User: The target is the SseB protein N-terminal domain-containing protein from an Erysipelotrichaceae bacterium, possibly just one domain of it, and the binder is a nanobody.

Target: MKKYTDSMDIRMDAKLDQLLSQRKAPLSEEGMNQVLRDLTMHLTGNTVFACAVYPKEEALSKIDIHAADIEKADVMQGNDNEKYFPVYTDIDHLKKAKPVLKIGEFIYLMDKQDILDFLNSNEKVAAAVANPMEDDLLLYRMQLQNMIQIGRDSQKR

Starting design: EVQLQESGGGLVQAGGSLRLSCAASGSILNVAIMGWYRQAPGKQREVVAVISSAGLLKYVDSVKGRFTISRDNAKNTVYLQMNSLKPEDTAVYYCNVLVNYYTGEEEWGKGTLVTVSS

Predicted structure:
């Protein structure tokens, strides 16, 4: 996963945002099923999320880090007493939710494998949640594993 | 169309408790966010507590550990349990529901006054 800086010109996934917006719209049952299928297929591709985490001190000088280089992240509480790792479809969503980063906290771009590795290293975290309090897209370990596997299979001709 | 009705406000002494209720008429979509906002005289309306469709919770720091938001999906009702009330909690409390994320359509209750005397 790569560290984000404000000088970076990063184009985020506009199609994902469109699908998430449609998922919240008042649709027919058939229209909603189509949006959910399209969303699932899109998520099998190369999607990255903006994430705020606290890297370990020895990782601060690295260009690329892994889940093992992360000391911790701020998580959200659910009404089920579970914890959820917030991830964001773009920088603007992250900055709206977290306008000021804490000391030692940095933004990284994480793909599905990066998020899965983080969840597996933090067993008390039940899932990732994309754009929490807005889209509320839950990403459980099994869902991430399946999407990753489908994406690998689609790259094989 | 969704209409919201708050209840449970009133006058209470500092250290006391109140439970606010907000009943929504009609069906709330799976992606609706429900919550409580408050506005003290001369101040901007602020979020107090919200609960997302996935059950994620958010509280303003000044109420963490004292207030608890919950929802009863069978009754389309959101609750705010307010314990250890302080005079600075005095405000009009508004129920809010985000009905349509795509258009940004939301509904507000008329508000219920909470007065905490010292």
């Amino acid at each position: 996963m790569k560290k984000y800086t404000d000088s970076m010109d990063i184009r985020m996934d506009a199609k994902l945002d469109q699908l998430l917006s449609q998922r919240k719209a008042p649709l027919s049952e058939e229209g909603m099923n189509q949006v959910l299928r399209d969303l699932t297929m899109h998520l099998t591709g190369n999607t990255v999320f903006a994430c705020a985490v606290y890297p370990k001190e020895e990782a601060l000088s690295k260009i690329d880090i892994h889940a093992a280089d992360i000391e911790k992240a701020d998580v959200m509480q659910g009404n089920d007493n579970e914890k959820y790792f917030p991830v964001y479809t773009d920088i603007d969503h992250l900055k709206k939710a977290k306008p000021v980063l804490k000391i030692g906290e940095f933004i990284y771009l994480m793909d599905k494998q990066d998020i899965l590795d983080f969840l597996n290293s933090n067993e008390k975290v039940a899932a990732a949640v994309a754009n929490p309090m807005e889209d509320d897209l839950l990403l459980y370990r099994m869902q991430l594993q399946n999407m990753i596997q489908i994406g690998r299979d689609s790259q094989k001709r | 169309e969704v209409q919201l009705q708050e209840s449970g406000g009133g006058l209470v002494q500092a250290g006391g408790s109140l439970r606010l209720s907000c009943a929504a008429s009609g069906s709330i979509l799976n992606v609706a966010i429900m919550g409580w906002y408050r506005q003290a005289p001369g101040k901007q309306r602020e979020v107090v507590a919200v609960i997302s469709s996935a059950g994620l919770l958010k509280y303003v720091d000044s109420v963490k550990g004292r207030f608890t938001i919950s929802r009863d999906n069978a009754k389309n009702t959101v609750y705010l349990q307010m314990n250890s009330l302080k005079p600075e909690d005095t405000a009009v409390y508004y129920c809010n529901v985000l009905v349509n994320y795509y258009t940004g359509e939301e509904e507000w209750g008329k508000g219920t006054l909470v007065t905490v005397s010292s």

How does this design sit on the target?

Advisor: It has no placement that can be trusted, so its contacts are unknown. Every structure and outcome here is computed, and none is measured. Residues are numbered sequentially along each chain, without an antibody numbering scheme.

User: Call the best design so far the template. What happens with glutamine in place of Ser52 and histidine in place of Leu56, both in the binder's CDR2 loop?

Advisor: Neither original residue has a known partner. The variant ranks lower than the starting design, and its placement is also uncertain, so contacts cannot explain why.

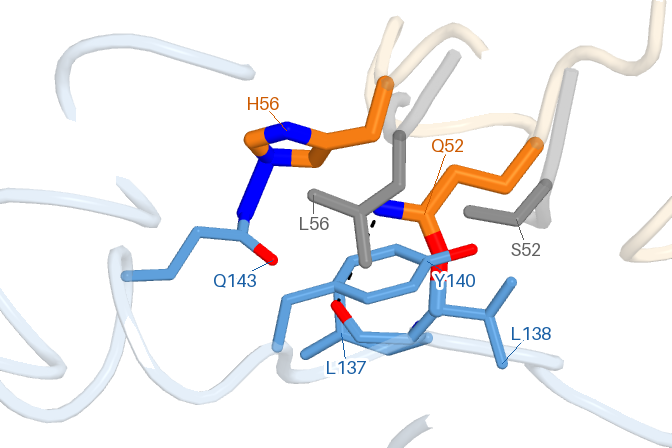
Glutamine in place of Ser52 and histidine in place of Leu56, with old side chains gray, new ones orange, and target residues, including Leu138 and Tyr140, blue. The close-ups each come from a single predicted structure, whose polar contacts are dashed; some don't hold up in repeat predictions, and the text doesn't count them.

User: And arginine in place of Leu56, with asparagine in place of Lys58?

Advisor: What these CDR2 residues touch is unknown. This variant is predicted to bind worse, again without a reliable structure to interpret.

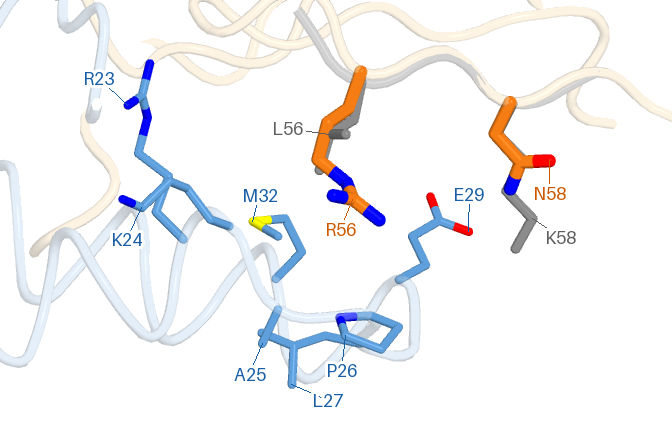
Arginine in place of Leu56 and asparagine in place of Lys58, with target Arg23, Lys24 and Glu29.

User: What about leucine in place of Ile33 in CDR1 and isoleucine in place of Leu57 in CDR2?

Advisor: Neither position has assigned contacts. A weaker binder is expected. Both swaps only move a branch in the side chain, and the unsettled placement offers no explanation.

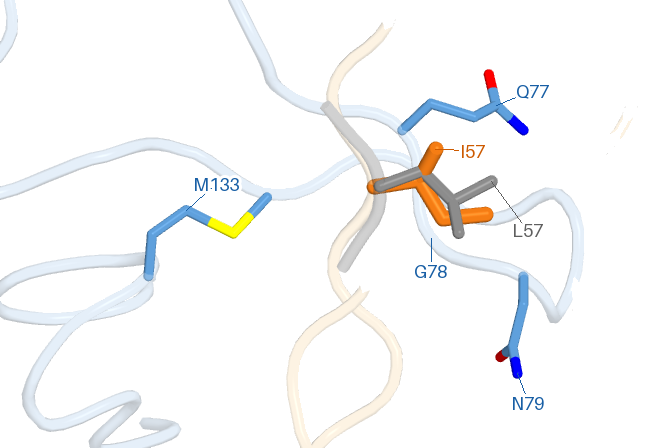
Isoleucine in place of Leu57, with target Gln77, Gly78 and Asn79.

User: How does tyrosine in place of Leu29 in CDR1 fare with glutamine in place of Ser52?

Advisor: The old residues' partners are again unknown. The variant ranks lower and finds no definite position, so the starting design remains the template.

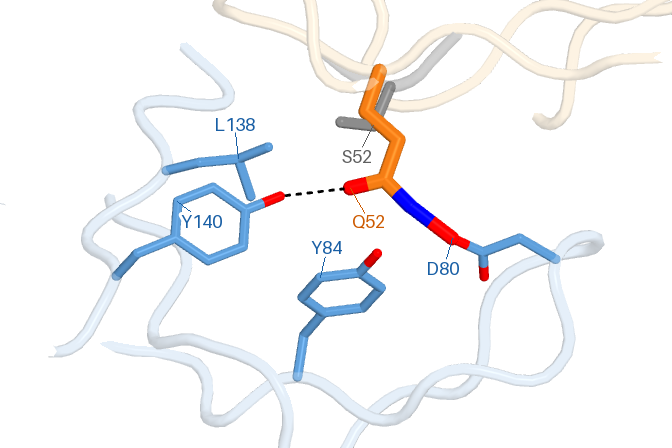
Glutamine in place of Ser52, with target Asp80, Tyr84 and Leu138.

User: What about tyrosine in place of Asn30 in CDR1 and arginine in place of Tyr102 in CDR3?

Advisor: Neither has a known contact beforehand. This variant is predicted to bind far better and becomes the template. It has a defined placement, with Tyr30 resting against the target's Ala25 and Pro26. Arg102 forms salt bridges with target Asp17 and Asp135 and touches Ser21. A positive side chain between two carboxylates plausibly anchors the binder, though the swaps come together and neither can take sole credit.

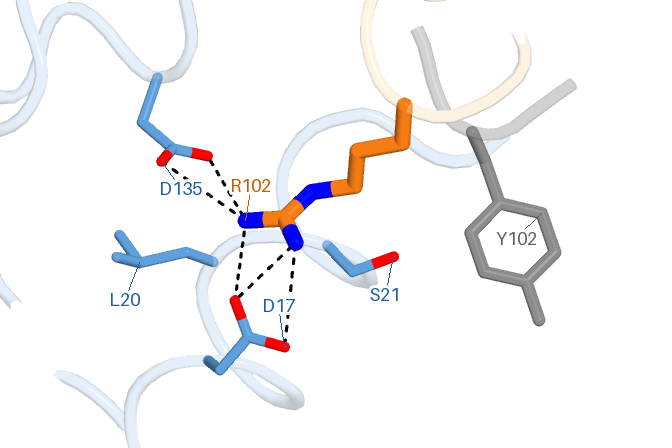
Arginine in place of Tyr102, with target Asp17, Ser21 and Asp135.

User: On that template, what do asparagine in place of Ser52 and isoleucine in place of Tyr101 do?

Advisor: Ser52 touches target Met133 and hydrogen-bonds to Asp136. Tyr101, in CDR3, lies against target Lys24, Glu134 and Asp135, with a hydrogen bond to the last. The variant ranks far lower and loses its defined placement. Asparagine may fit poorly where a small hydroxyl sits, and isoleucine cannot supply tyrosine's side-chain hydrogen bond.

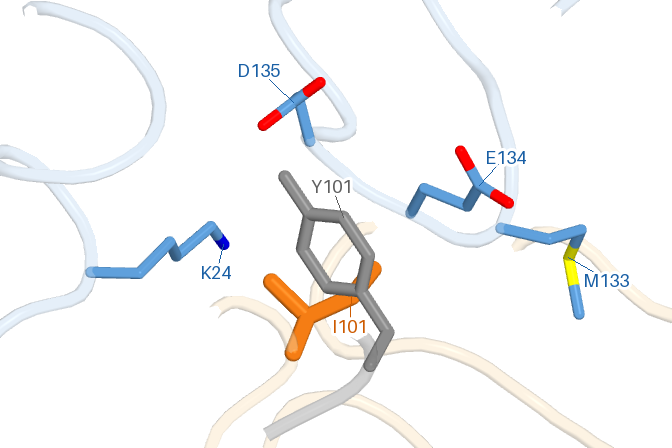
Isoleucine in place of Tyr101, with target Lys24, Glu134 and Asp135.

User: Suppose asparagine in place of Ser52 comes with phenylalanine in place of Leu56.

Advisor: Ser52 bonds to target Asp136, while Leu56 nestles among target Met76, Tyr84, Val129 and Pro132. The result is expected to be a much weaker binder, with no dependable placement. That hydrophobic patch may lack room for a rigid ring, or the asparagine may be responsible.

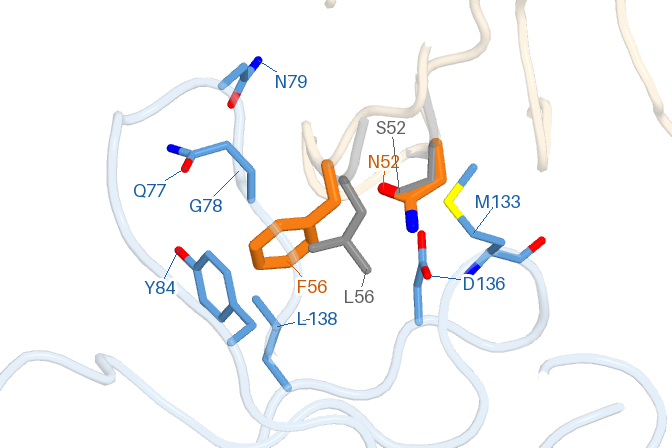
Phenylalanine in place of Leu56 and asparagine in place of Ser52, with target Tyr84, Met133 and Asp136.

User: What about arginine in place of Tyr30 and asparagine in place of Leu57?

Advisor: Tyr30 meets target Ala25 and Pro26. Leu57 lies along target Gln77, Gly78 and Asn79, its backbone hydrogen-bonded to that of Gln77. Predicted binding is far worse, and the placement becomes uncertain. Both swaps put strongly polar groups where side chains had been packing, which may loosen the fit.

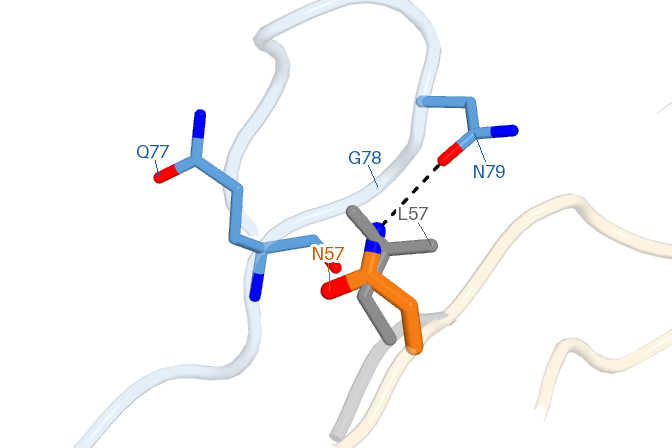
Asparagine in place of Leu57, with target Gln77, Gly78 and Asn79.

User: And methionine in place of Tyr30, with asparagine in place of Ala54?

Advisor: Tyr30 leans on target Ala25 and Pro26, and Ala54 in CDR2 touches target Asp136 and bonds to it through the backbone. This pair ranks far lower, with no trustworthy structure. Losing the ring or disturbing the CDR2 turn could each contribute.

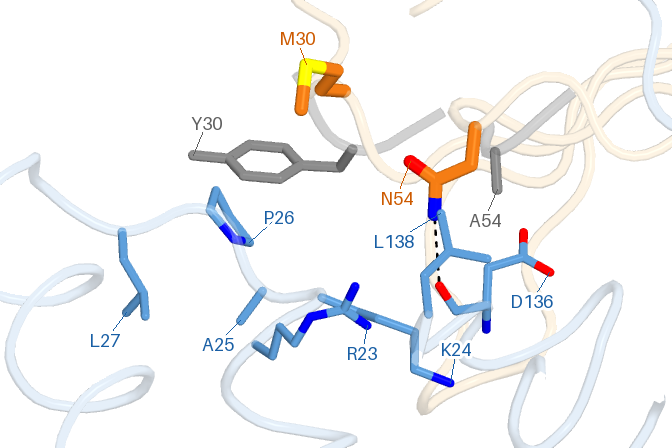
Asparagine in place of Ala54 and methionine in place of Tyr30, with target Ala25, Pro26 and Asp136.

User: What follows from phenylalanine in place of Leu57 and glycine in place of Arg102?

Advisor: Leu57 runs beside the target strand at Gln77, and Arg102 bridges target Asp17 and Asp135. A far weaker binder is expected, and it cannot be placed reliably. Glycine removes the charge behind those salt bridges, a likely cost, although phenylalanine may also interfere.

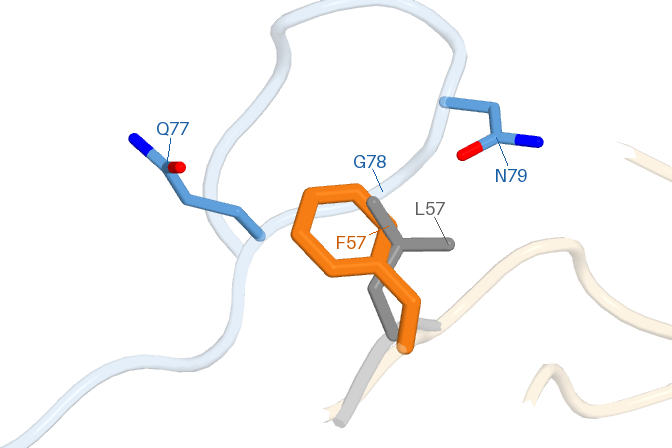
Phenylalanine in place of Leu57, with target Gln77, Gly78 and Asn79.

User: How about valine in place of Ile33 and glutamine in place of Ala54?

Advisor: Ile33 touches target Met133, and Ala54 sits against target Asp136. The variant ranks higher, and both swaps enter the template. Val33 still meets Met133. Gln54 keeps the backbone bond to Asp136 and also reaches target Leu138, while the binder's Tyr30 leaves target Pro26. Glutamine's longer reach may explain the gain, but its effect is not separated from valine's.

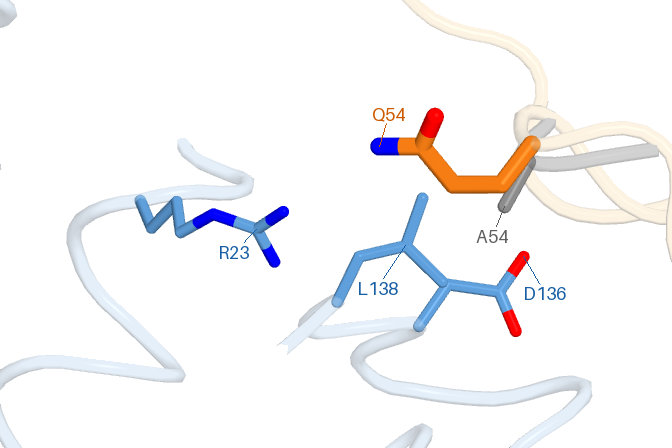
Glutamine in place of Ala54, with target Arg23, Asp136 and Leu138.

User: What about isoleucine in place of Lys58 and threonine in place of Arg102?

Advisor: Lys58 lies against target Met76 and Met133, and Arg102 pairs with target Asp17 and Asp135. This variant is predicted to bind much worse and has no settled position. Threonine is short and uncharged, so lost salt bridges are again a plausible cause, with isoleucine's share unknown.

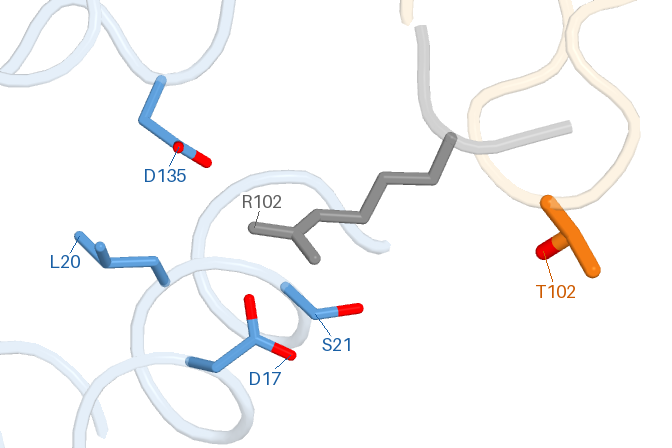
Threonine in place of Arg102, with target Asp17, Ser21 and Asp135.

User: And glycine in place of Leu29, with arginine in place of Gly55?

Advisor: Leu29 touches target Pro26, and Gly55 in CDR2 shares a main-chain hydrogen bond with target Asn79. The variant ranks far lower, its placement unresolved. Glycine allows backbone shapes that other residues resist, so arginine may distort this turn. Removing the leucine side chain could matter too.

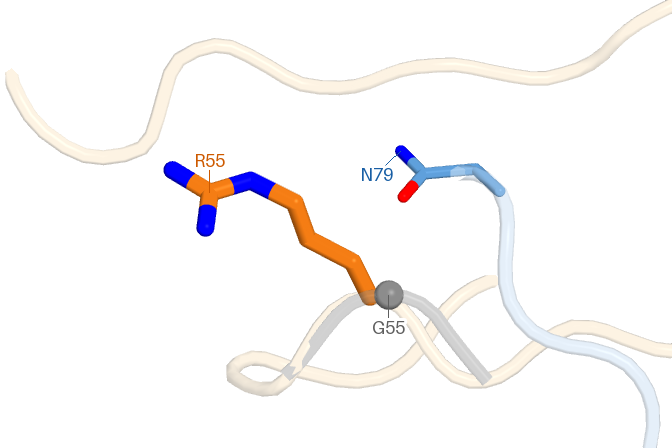
Arginine in place of Gly55, with target Asn79.

User: What do tryptophan in place of Leu29 and lysine in place of Tyr30 do?

Advisor: Leu29 contacts target Pro26, and in this template Tyr30 rests against target Lys24 and hydrogen-bonds to it. Predicted binding is about the same, so the template stays. Trp29 finds no lasting partner and Lys30 only grazes Lys24, suggesting that these CDR1 contacts contribute little here.

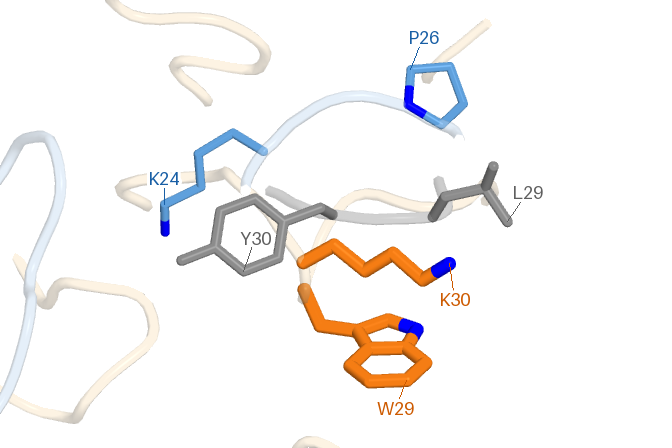
Lysine in place of Tyr30 and tryptophan in place of Leu29, with target Lys24 and Pro26.

User: In CDR3, what about lysine in place of Leu98 and threonine in place of Tyr101?

Advisor: Leu98 has no consistent contact with the target, and Tyr101 now touches just target Glu134. The variant is expected to be a stronger binder and becomes the template. Lys98 likewise lacks a steady partner, and Thr101 keeps the Glu134 contact. Elsewhere, the binder's Arg102 gains a hydrogen bond to the backbone of target Asp17, while its Tyr30 stops resting against target Lys24. The loop may seat its arginine better, through either swap.

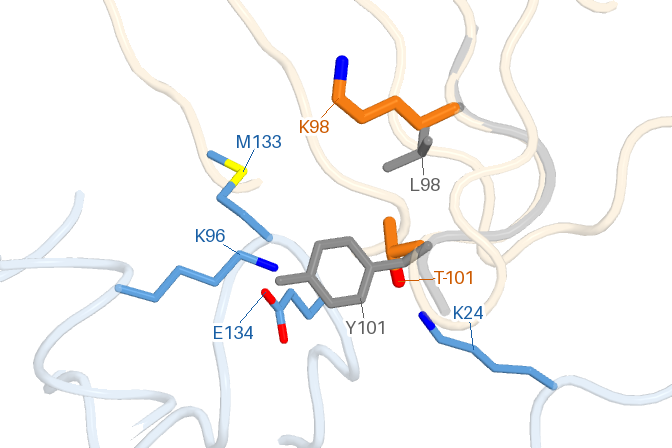
Threonine in place of Tyr101 and lysine in place of Leu98, with target Lys24, Met133 and Glu134.

User: How does phenylalanine in place of Gln54 fare with tyrosine in place of Thr101?

Advisor: Gln54 contacts target Asp136 and Leu138, with a backbone bond to the aspartate, and Thr101 touches target Glu134. This variant ranks lower. Phe54 adds contact with target Tyr84, and Tyr101 hydrogen-bonds to target Lys96 and Glu134. However, binder positions 53 and 54 lose their hydrogen bonds to Asp136, and Arg102 loses its bond to the backbone of target Asp17. The new contacts apparently fail to repay those losses.

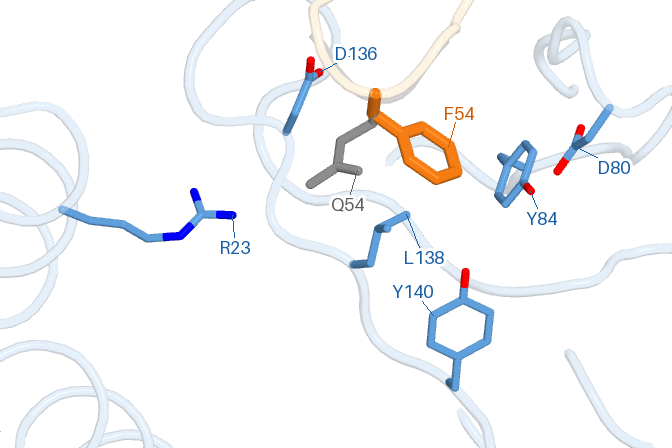
Phenylalanine in place of Gln54, with target Tyr84, Asp136 and Leu138.

User: What about isoleucine in place of Ser52 and glycine in place of Leu56?

Advisor: Ser52 bonds to target Asp136, and Leu56 sits among target Met76, Tyr84, Val129, Pro132 and Met133. Binding is predicted to be far worse, with no clear placement. The likely reason is that one swap removes a hydrogen-bonding hydroxyl while the other leaves the hydrophobic patch uncovered.

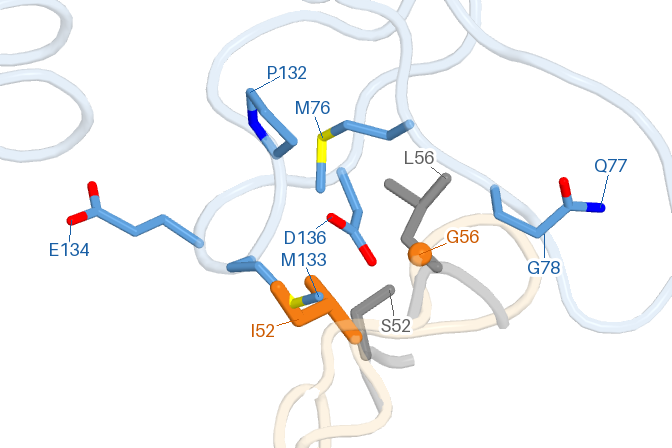
Glycine in place of Leu56 and isoleucine in place of Ser52, with target Met76, Pro132, Met133 and Asp136.

User: And asparagine in place of Ser52, with alanine in place of Leu57?

Advisor: Ser52 meets target Met133 and Asp136, and Leu57 follows target Gln77 to Asn79. The variant ranks far lower. Asn52 still bonds to Asp136, but the neighboring Ser53 no longer does. Ala57 only brushes the target and lacks the backbone bond to Gln77. The binder's Ile51 also leaves Asn79, though its Lys58 gains a bond to the backbone of target Ala97. CDR2 appears to shift out of its seat.

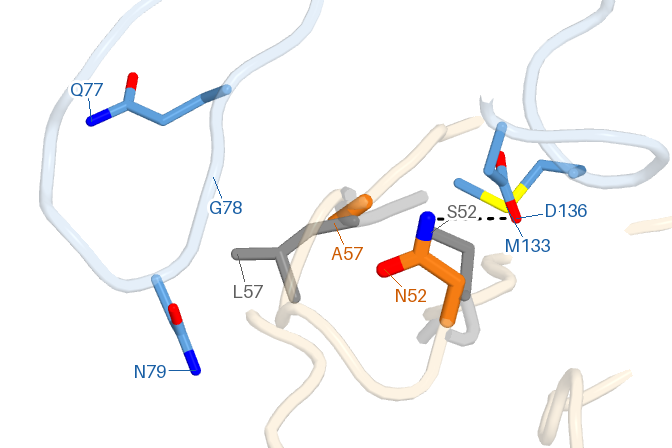
Alanine in place of Leu57 and asparagine in place of Ser52, with target Gln77, Asn79 and Asp136.

User: Which design comes out best overall?

Advisor: It is the template carrying Tyr30, Val33, Gln54, Lys98, Thr101 and Arg102. It is predicted to bind far better than the starting design, with moderate confidence in the modelled interface.

Final design: EVQLQESGGGLVQAGGSLRLSCAASGSILYVAVMGWYRQAPGKQREVVAVISSQGLLKYVDSVKGRFTISRDNAKNTVYLQMNSLKPEDTAVYYCNVKVNTRTGEEEWGKGTLVTVSS

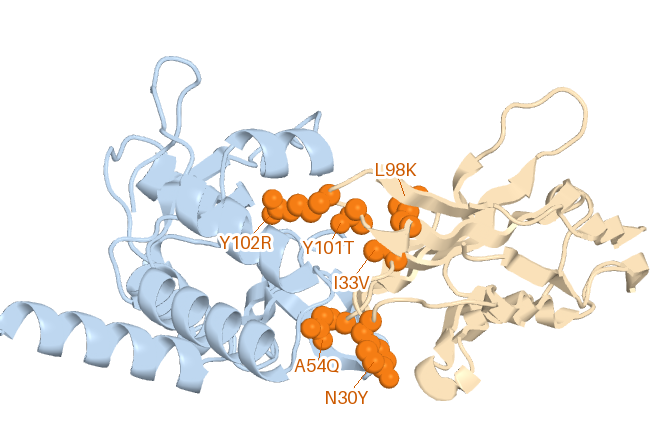
The final complex, with the target pale blue, the binder pale orange, and side chains that differ from the start as orange spheres.

User: What does this target want from a binder?

Advisor: The predictions favor an interface carried by CDR2 and by position 102 in CDR3. At 102, they favor a long, positive arginine that reaches target Asp17 and Asp135. In CDR2, small hydroxyl side chains at 52 and 53 hydrogen-bond to target Asp136, and glutamine at 54 adds a backbone bond there while reaching target Leu138. Glycine at 55 and leucine at 57 pair with the target backbone at Asn79 and Gln77, and leucine at 56 covers the hydrophobic patch around target Met76, Tyr84 and Val129. Threonine suffices at 101, and positions 29 and 30 tolerate at least some change.

The predictions argue against removing the charge at 102, enlarging Ser52 or Gly55, replacing either CDR2 leucine, or adding aromatic contacts at the expense of the hydrogen bonds to target Asp136. Because every variant carries two swaps, each of these single-position preferences remains an inference.